The target was the ribonuclease P protein component from Bacillota.

Target sequence: MGQLVSLCKNHEFRRAYAKGKNYVSPVVVAYVIKNRCHSVRVGITTSKKIGNAVERNRARRVIREAFRELSAQVKPGYDVVFVARGRTPFVKSTEVRQHMIQQLKSAGILAGKRNI

Starting binder sequence: MEEFKKEFEKVKKIYLELKKKYPKHVEIRAQVDEDGDINFLYPVGPGIEALMAIVDALQELFDKYAEYKDEVAKEFEDFFNQ

Here is the predicted structure of the unmutated complex.
Amino acid sequence: MGQLVSLCKNHEFRRAYAKGKNYVSPVVVAYVIKNRCHSVRVGITTSKKIGNAVERNRARRVIREAFRELSAQVKPGYDVVFVARGRTPFVKSTEVRQHMIQQLKSAGILAGKRNI
Amino acid sequence: MEEFKKEFEKVKKIYLELKKKYPKHVEIRAQVDEDGDINFLYPVGPGIEALMAIVDALQELFDKYAEYKDEVAKEFEDFFNQ
Repeated sequence: MGQLVSLCKNHEFRRAYAKGKNYVSPVVVAYVIKNRCHSVRVGITTSKKIGNAVERNRARRVIREAFRELSAQVKPGYDVVFVARGRTPFVKSTEVRQHMIQQLKSAGILAGKRNI
Repeated sequence: MEEFKKEFEKVKKIYLELKKKYPKHVEIRAQVDEDGDINFLYPVGPGIEALMAIVDALQELFDKYAEYKDEVAKEFEDFFNQ
């Protein structure tokens, strides 16, 4: 029997922004909110303030790569939205990951690998 | 927009094949934010690496066809939010 794997159809990104607790670092901001799905969902956002299309795409890639190694360690029942900052396109994913680890720990949602 | 739709069909096929492989774990929600940028929310689980690659491809399409961004965003929302 797997985890509940469908996204709750009623959840929205904007609710994660508006009602989630934020965790700021120089290279990424994390917004964390409980969900009703018993699963982990992830979103990655940028804005035009980050830079041009190439820089925004690089920022998303850096954040995605940083989170890939951590995703199995996030406690079920949370949506996490990562927001790029101006420095994000210009740093390595390993640096972003260091900040993500601290953010997820501060949120109390970083644990061991998920049970299968 | 004709070129976009051709490229989007390629990504749709990859997504649908992934969803057939992991029907309980593969889903994307798409939403336009207040800056007019497209954002995606998707589950962590089996198939996540392929799903992240699909999301990256969708983001590249959105950026490549920026002059049609409202139409592209609507195409993404119509397909994924069902």

All structures and outcomes were computed rather than measured, with each effect inferred by comparing predicted interfaces.

The substitution I48F was predicted to improve binding. In the binder's second helix, Ile48 had made no consistent contact, whereas Phe48 lay against target Val42, Phe67 and Ser71. The larger aromatic side chain probably reached a mostly nonpolar patch that isoleucine could not. This variant became the incumbent, the design on which further substitutions were made.

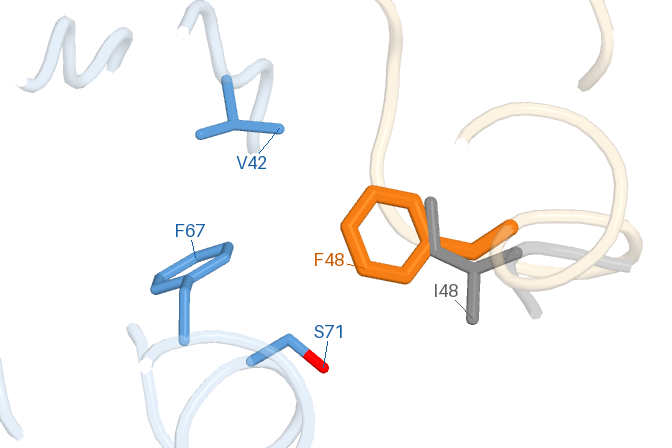
I48F beside target Val42, Phe67 and Ser71, with the old side chain gray, the new one orange and target residues blue. Only one of the repeated predictions is pictured each time, with dashes for its possible hydrogen bonds; a bond that most other predictions lack is treated as absent in the text.

L41V, in the binder's second strand, was expected to hurt. Leu41 had touched target Phe13, Arg41 and Val42; valine no longer reached Val42, and binder Phe48 lost its contact with target Ser71. Both side chains are nonpolar, so the shorter reach of valine was the likely cause. Leu41 was retained.

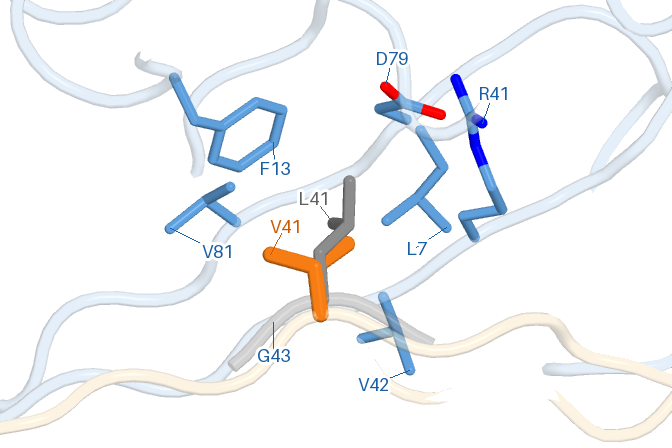
L41V among target Phe13, Arg41 and Val42.

With R29V, D33E and E49K, the binder was less likely to bind, by the model. In its first strand, Val29 met target Lys9 and Glu33 hydrogen-bonded to target Thr45. In its second helix, Lys49 still touched target Arg68, but the salt bridge made by Glu49 was gone. Placing a positive charge beside arginine may have outweighed the gains, although that change was not tested alone. None was kept.

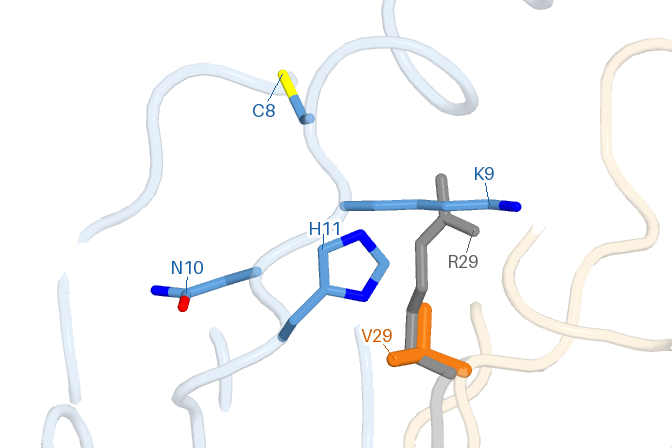
R29V near target Cys8, Lys9 and Asn10.

D37E left predicted binding essentially unchanged. Asp37, in the binder's second strand, had only grazed target Thr46, Ser47 and Lys48, and glutamate stayed at the fringe of Thr46 and Lys48. The longer acid formed no salt bridge with the lysine, and the incumbent stood.

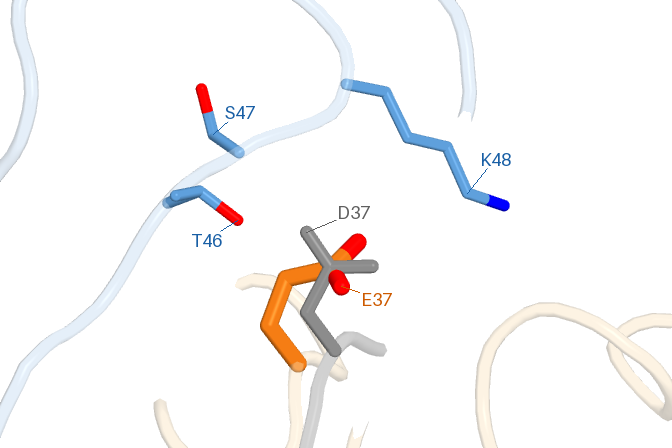
D37E alongside target Thr46, Ser47 and Lys48.

Together, Q31F, N39E, P43S and D63F were predicted to impair binding severely. In the incumbent, binder Gln31 and Asn39 had both touched target Phe13, binder Pro43 had sat at the margin, and binder Asp63 had formed salt bridges with target Arg56 and Arg60. The variant could not be placed reliably, so its contacts were unknown. Removing the helix acid or putting a charge beside the Phe13 ring could each have contributed. The set was discarded.

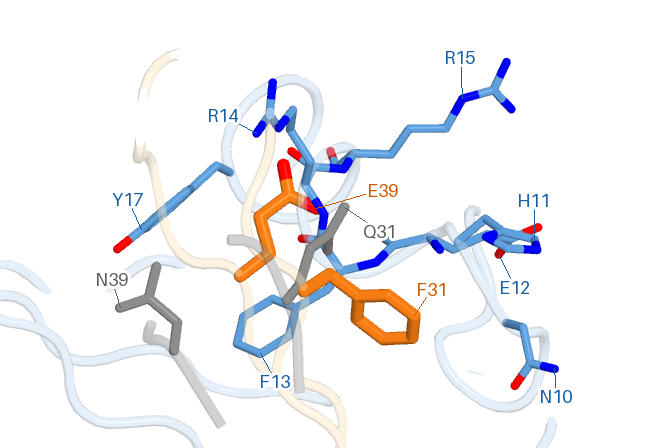
Q31F and N39E, laid onto the earlier design's pose, near target Phe13 and Arg14.

The model made the Q59V variant less likely to bind. Both side chains touched target Arg60 from the binder's second helix, so the local contacts did not explain the result. Elsewhere, binder Arg29 came close to target Arg41, a possibly repulsive pairing. Gln59 stayed in place.

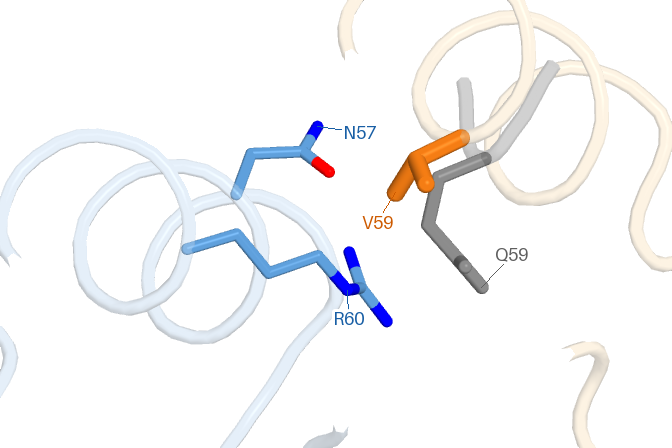
Q59V next to target Asn57 and Arg60.

Combining L41W, Y42E and V44L was expected to hurt greatly. In the incumbent, binder Tyr42 and the loop residue Val44 had made main-chain hydrogen bonds with target Val42 and Val40, respectively, while their side chains and that of Leu41 rested on the target. No dependable arrangement emerged for the variant. Added bulk and charge may have disrupted this closely fitted strand pairing, and the incumbent was kept.

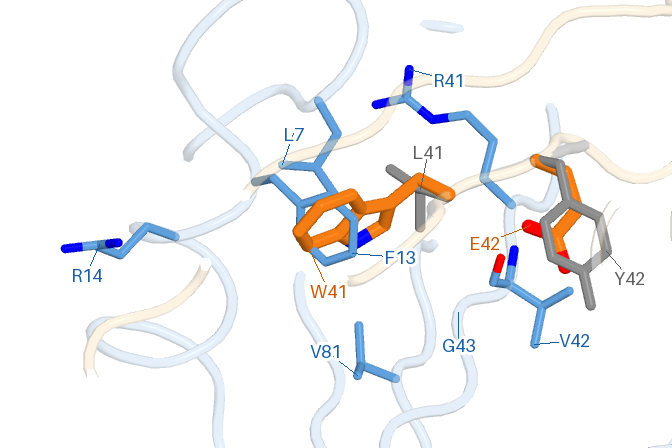
L41W and Y42E, superimposed on the earlier design's pose, with target Phe13, Arg41 and Val42.

A variant carrying D37Y, L41W, F48N and M52D was far less likely to bind, by the model, and docked differently. Binder Tyr37 met target Lys48 and Lys49, while Trp41 exchanged target Arg41 and Val42 for Gly43, Thr45 and Val81. Binder Asn48 left the patch around target Phe67, and Asp52 formed salt bridges with target Arg60 and Arg64. The new charge pairs apparently could not replace the original nonpolar fit. These substitutions were dropped.

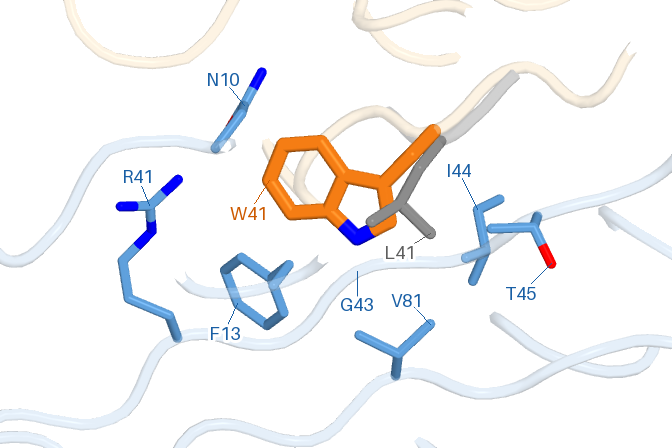
L41W with target Phe13, Gly43, Thr45 and Val81, the old binder laid onto the new pose.

R29D, F40L and L41A jointly caused a large predicted impairment of binding. Binder positions 29 and 40 were peripheral both before and after. The clearest change was at Ala41, which kept target Phe13 but lost Arg41 and Val42. That resembled the effect of shortening leucine to valine, though the accompanying substitutions may have added to it. The incumbent remained.

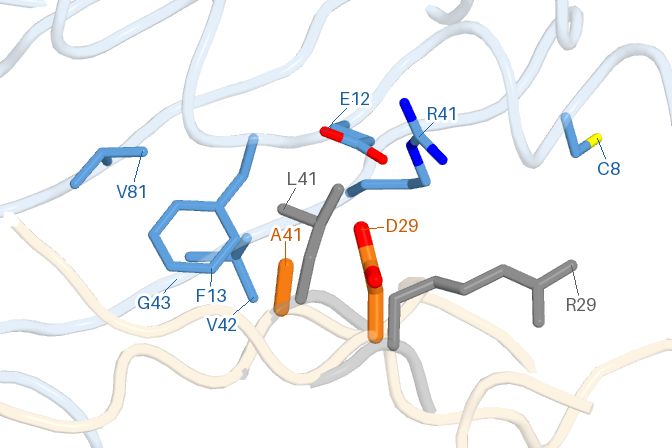
L41A and R29D near target Glu12, Phe13, Arg41 and Val42.

The set Q31M, L41H and E60N was expected to hurt. Binder Met31 added a contact with target Tyr17, and His41 gave up target Arg41 while gaining Gly43 and Val81. In the second helix, binder Asn60 hydrogen-bonded to target Asn57, replacing the salt bridge from Glu60 to target Arg61. The lost charge pair or the polar ring among valines may have been responsible. Nothing was carried forward.

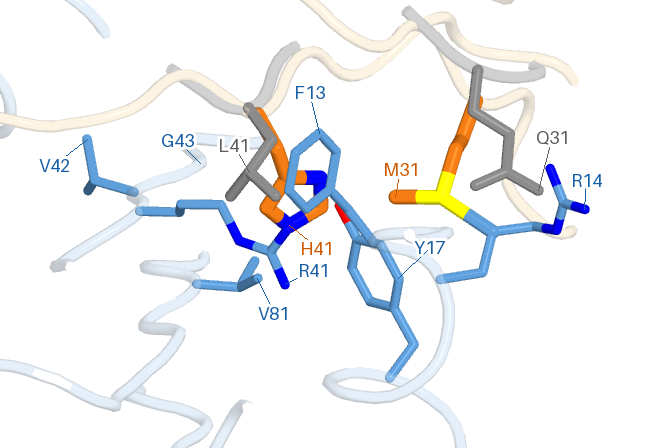
L41H and Q31M among target Phe13, Tyr17, Val42 and Val81.

On its own, F48G was predicted to impair binding strongly. Lacking a side chain, binder Gly48 lost the contacts with target Val42, Phe67 and Ser71, and a new contact between binder Val44 and target Val42 did not compensate. Uncovering the patch probably contributed, as may glycine's tendency to destabilize helices. Phe48 was retained.

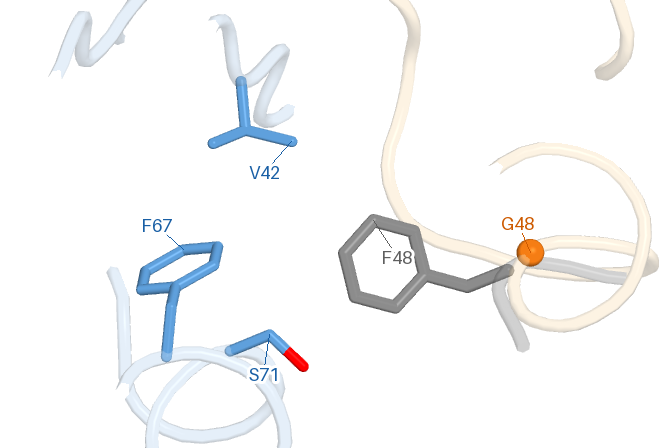
F48G opposite target Val42, Phe67 and Ser71.

After L41M, F48S, M52D and D63Q, the design was about as likely to bind as the incumbent, by the model. Binder Met41 kept leucine's partners and added target Glu12. Binder Ser48 made no lasting contact, Gln63 traded its salt bridges for a hydrogen bond to target Asn57, and Glu49 lost its bridge to target Arg68. However, binder Asp37 paired with target Arg60, while binder Tyr42, Asp52 and Val55 engaged target Arg64. These gains may have offset the losses, including that of the aromatic ring. The variant was not adopted.

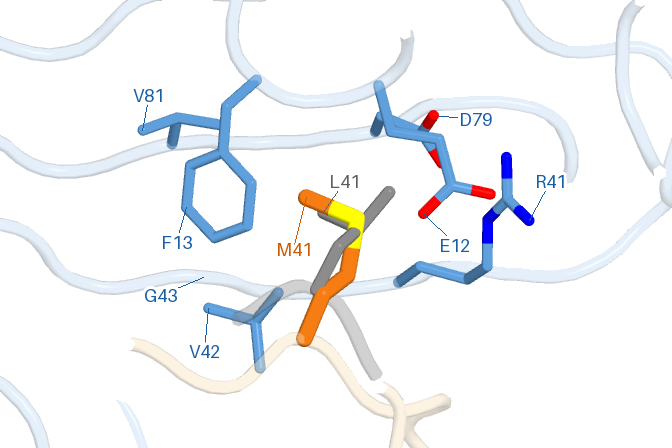
L41M beside target Glu12, Phe13, Arg41 and Val42.

Introducing R29M, Q31M, V32R and L41H was expected to hurt badly. Binder Met29 gained contacts with target Lys9, Asn10, Phe13 and Arg41, and Met31 kept glutamine's partners. However, the hydrogen bond from the backbone of binder residue 32 to target Arg14 disappeared, and His41 lost target Arg41 and Val42. An added arginine may also have been unwelcome near this basic surface. The incumbent was unchanged.

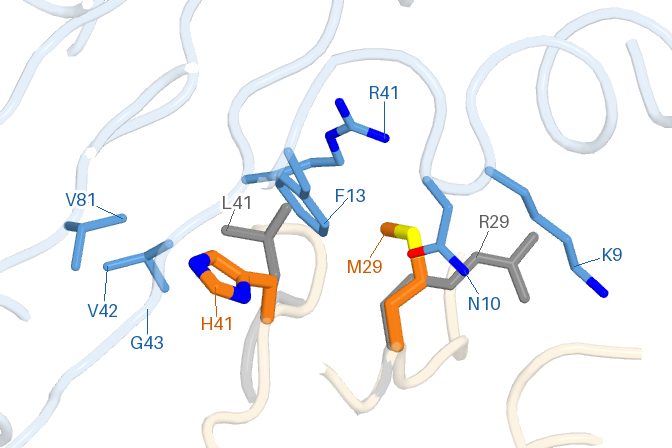
L41H and R29M with target Lys9, Asn10, Phe13 and Arg41.

Q31H, N39V and D63E made the design more likely to bind, by the model. The binder shifted, but each position kept its target partners: Phe13 and Arg14 for His31, Phe13 and Thr45 for Val39, and Ala53, Arg56 and Arg60 for Glu63. The contacts therefore offered no clear explanation. Valine may have suited both the strand and the neighboring aromatic ring better than asparagine, but its effect was not isolated. The variant became the new incumbent.

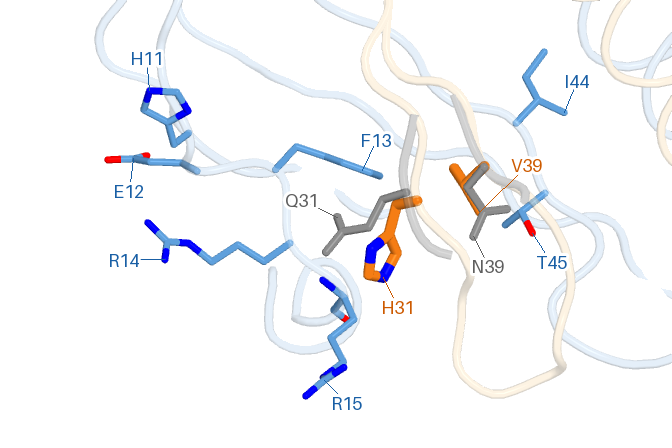
Q31H and N39V near target Phe13, Arg14 and Thr45.

For L41V, F48G and M52A, the prediction was a severe impairment of binding. Binder Val41 lost target Val42, Gly48 left the patch around target Phe67, and Ala52 kept target Arg64 but not Arg68. Binder Val39 and Val44 also parted from target Phe13 and Phe67, respectively, suggesting that trimming these side chains loosened their neighbors too. The larger residues were kept.

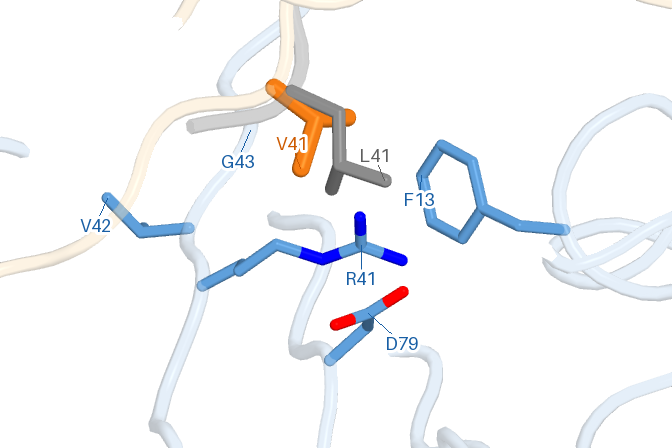
L41V facing target Phe13, Arg41, Val42 and Asp79.

F40M, in the binder's second strand, was expected to hurt. Either side chain only skimmed target Val42, Gly43 and Ile44, so direct contacts did not account for the difference. The binder moved on the target, hinting that Phe40 helped support the strand from within the binder's own fold. Phenylalanine stayed.

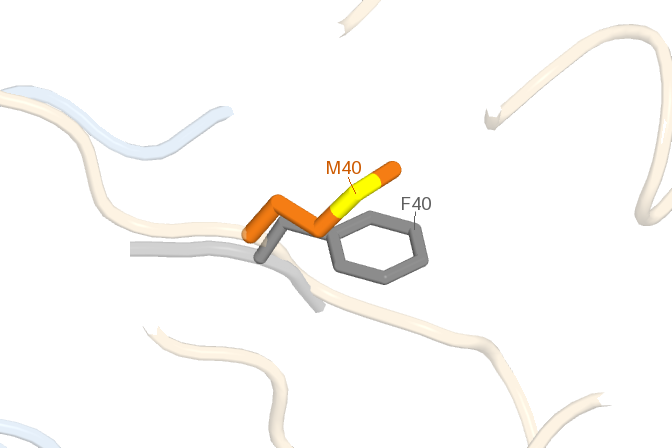
F40M, with no target residue near enough to be drawn.

H25K, H31Y and E63D together were expected neither to help nor to hurt appreciably. In a binder loop, Lys25 lost histidine's faint contact with target Ser6. Binder Tyr31 added target Asn10, while Asp63 lost target Ala53 but kept the salt bridges to Arg56 and Arg60. Preserving a ring at position 31 and an acid at 63 probably conserved the main interactions. The incumbent was not replaced.

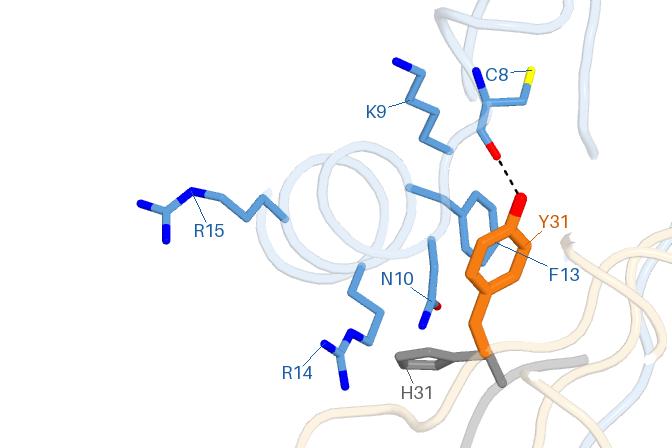
H31Y next to target Asn10, Phe13 and Arg14.

The combination of I14V, H31F, V39L and Q59E was predicted to improve binding. Binder position 14, in the first helix, remained out of contact. Binder Phe31 kept target Phe13 and exchanged Arg14 for Asn10, while Leu39 kept target Phe13 and replaced Thr45 with Gly43, Ile44 and Val81. Binder Glu59 still touched target Arg60 and added a salt bridge to Arg64. Fuller nonpolar coverage and the extra charge pair were both plausible causes, and all four substitutions were adopted.

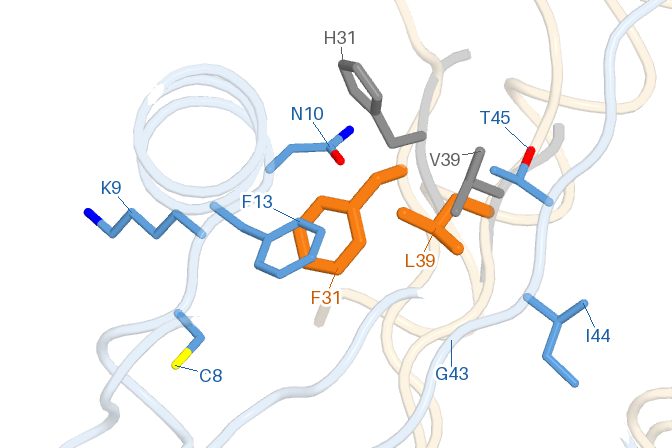
V39L and H31F among target Asn10, Phe13, Gly43 and Ile44.

This variant was the best overall and, by the model, far more likely to bind than the starting design, with a confidently predicted interface. It differed from the start by I14V, Q31F, N39L, I48F, Q59E and D63E.

Final binder sequence: MEEFKKEFEKVKKVYLELKKKYPKHVEIRAFVDEDGDILFLYPVGPGFEALMAIVDALEELFEKYAEYKDEVAKEFEDFFNQ

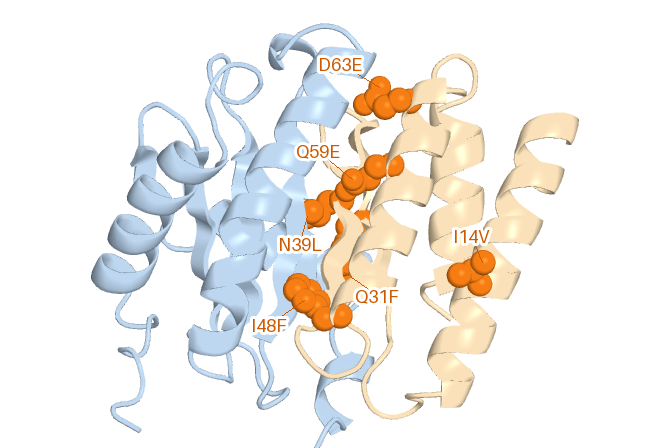
The final complex, with the target pale blue, the binder pale orange and side chains that differ from the start shown as orange spheres.

The predictions favored a binder that paired its backbone at Tyr42 and Val44 with target Val42 and Val40 and surrounded that pairing with nonpolar side chains. Single substitutions supported leucine at binder position 41, phenylalanine at 48 against target Val42 and Phe67, and phenylalanine at 40 despite its minimal contact. Combined substitutions suggested a ring at 31 and leucine at 39 around target Phe13. Along the second helix, the favored design placed Met52 against target Arg64 and Arg68, with acids at 49, 56, 59, 60 and 63 facing the target's arginine-rich helix. The clearest choices to avoid were valine at 41 or 59, glycine at 48 and methionine at 40. Alanine, histidine or tryptophan at 41 and positive charges at 32 or 49 were also disfavored, although only in combination with other changes.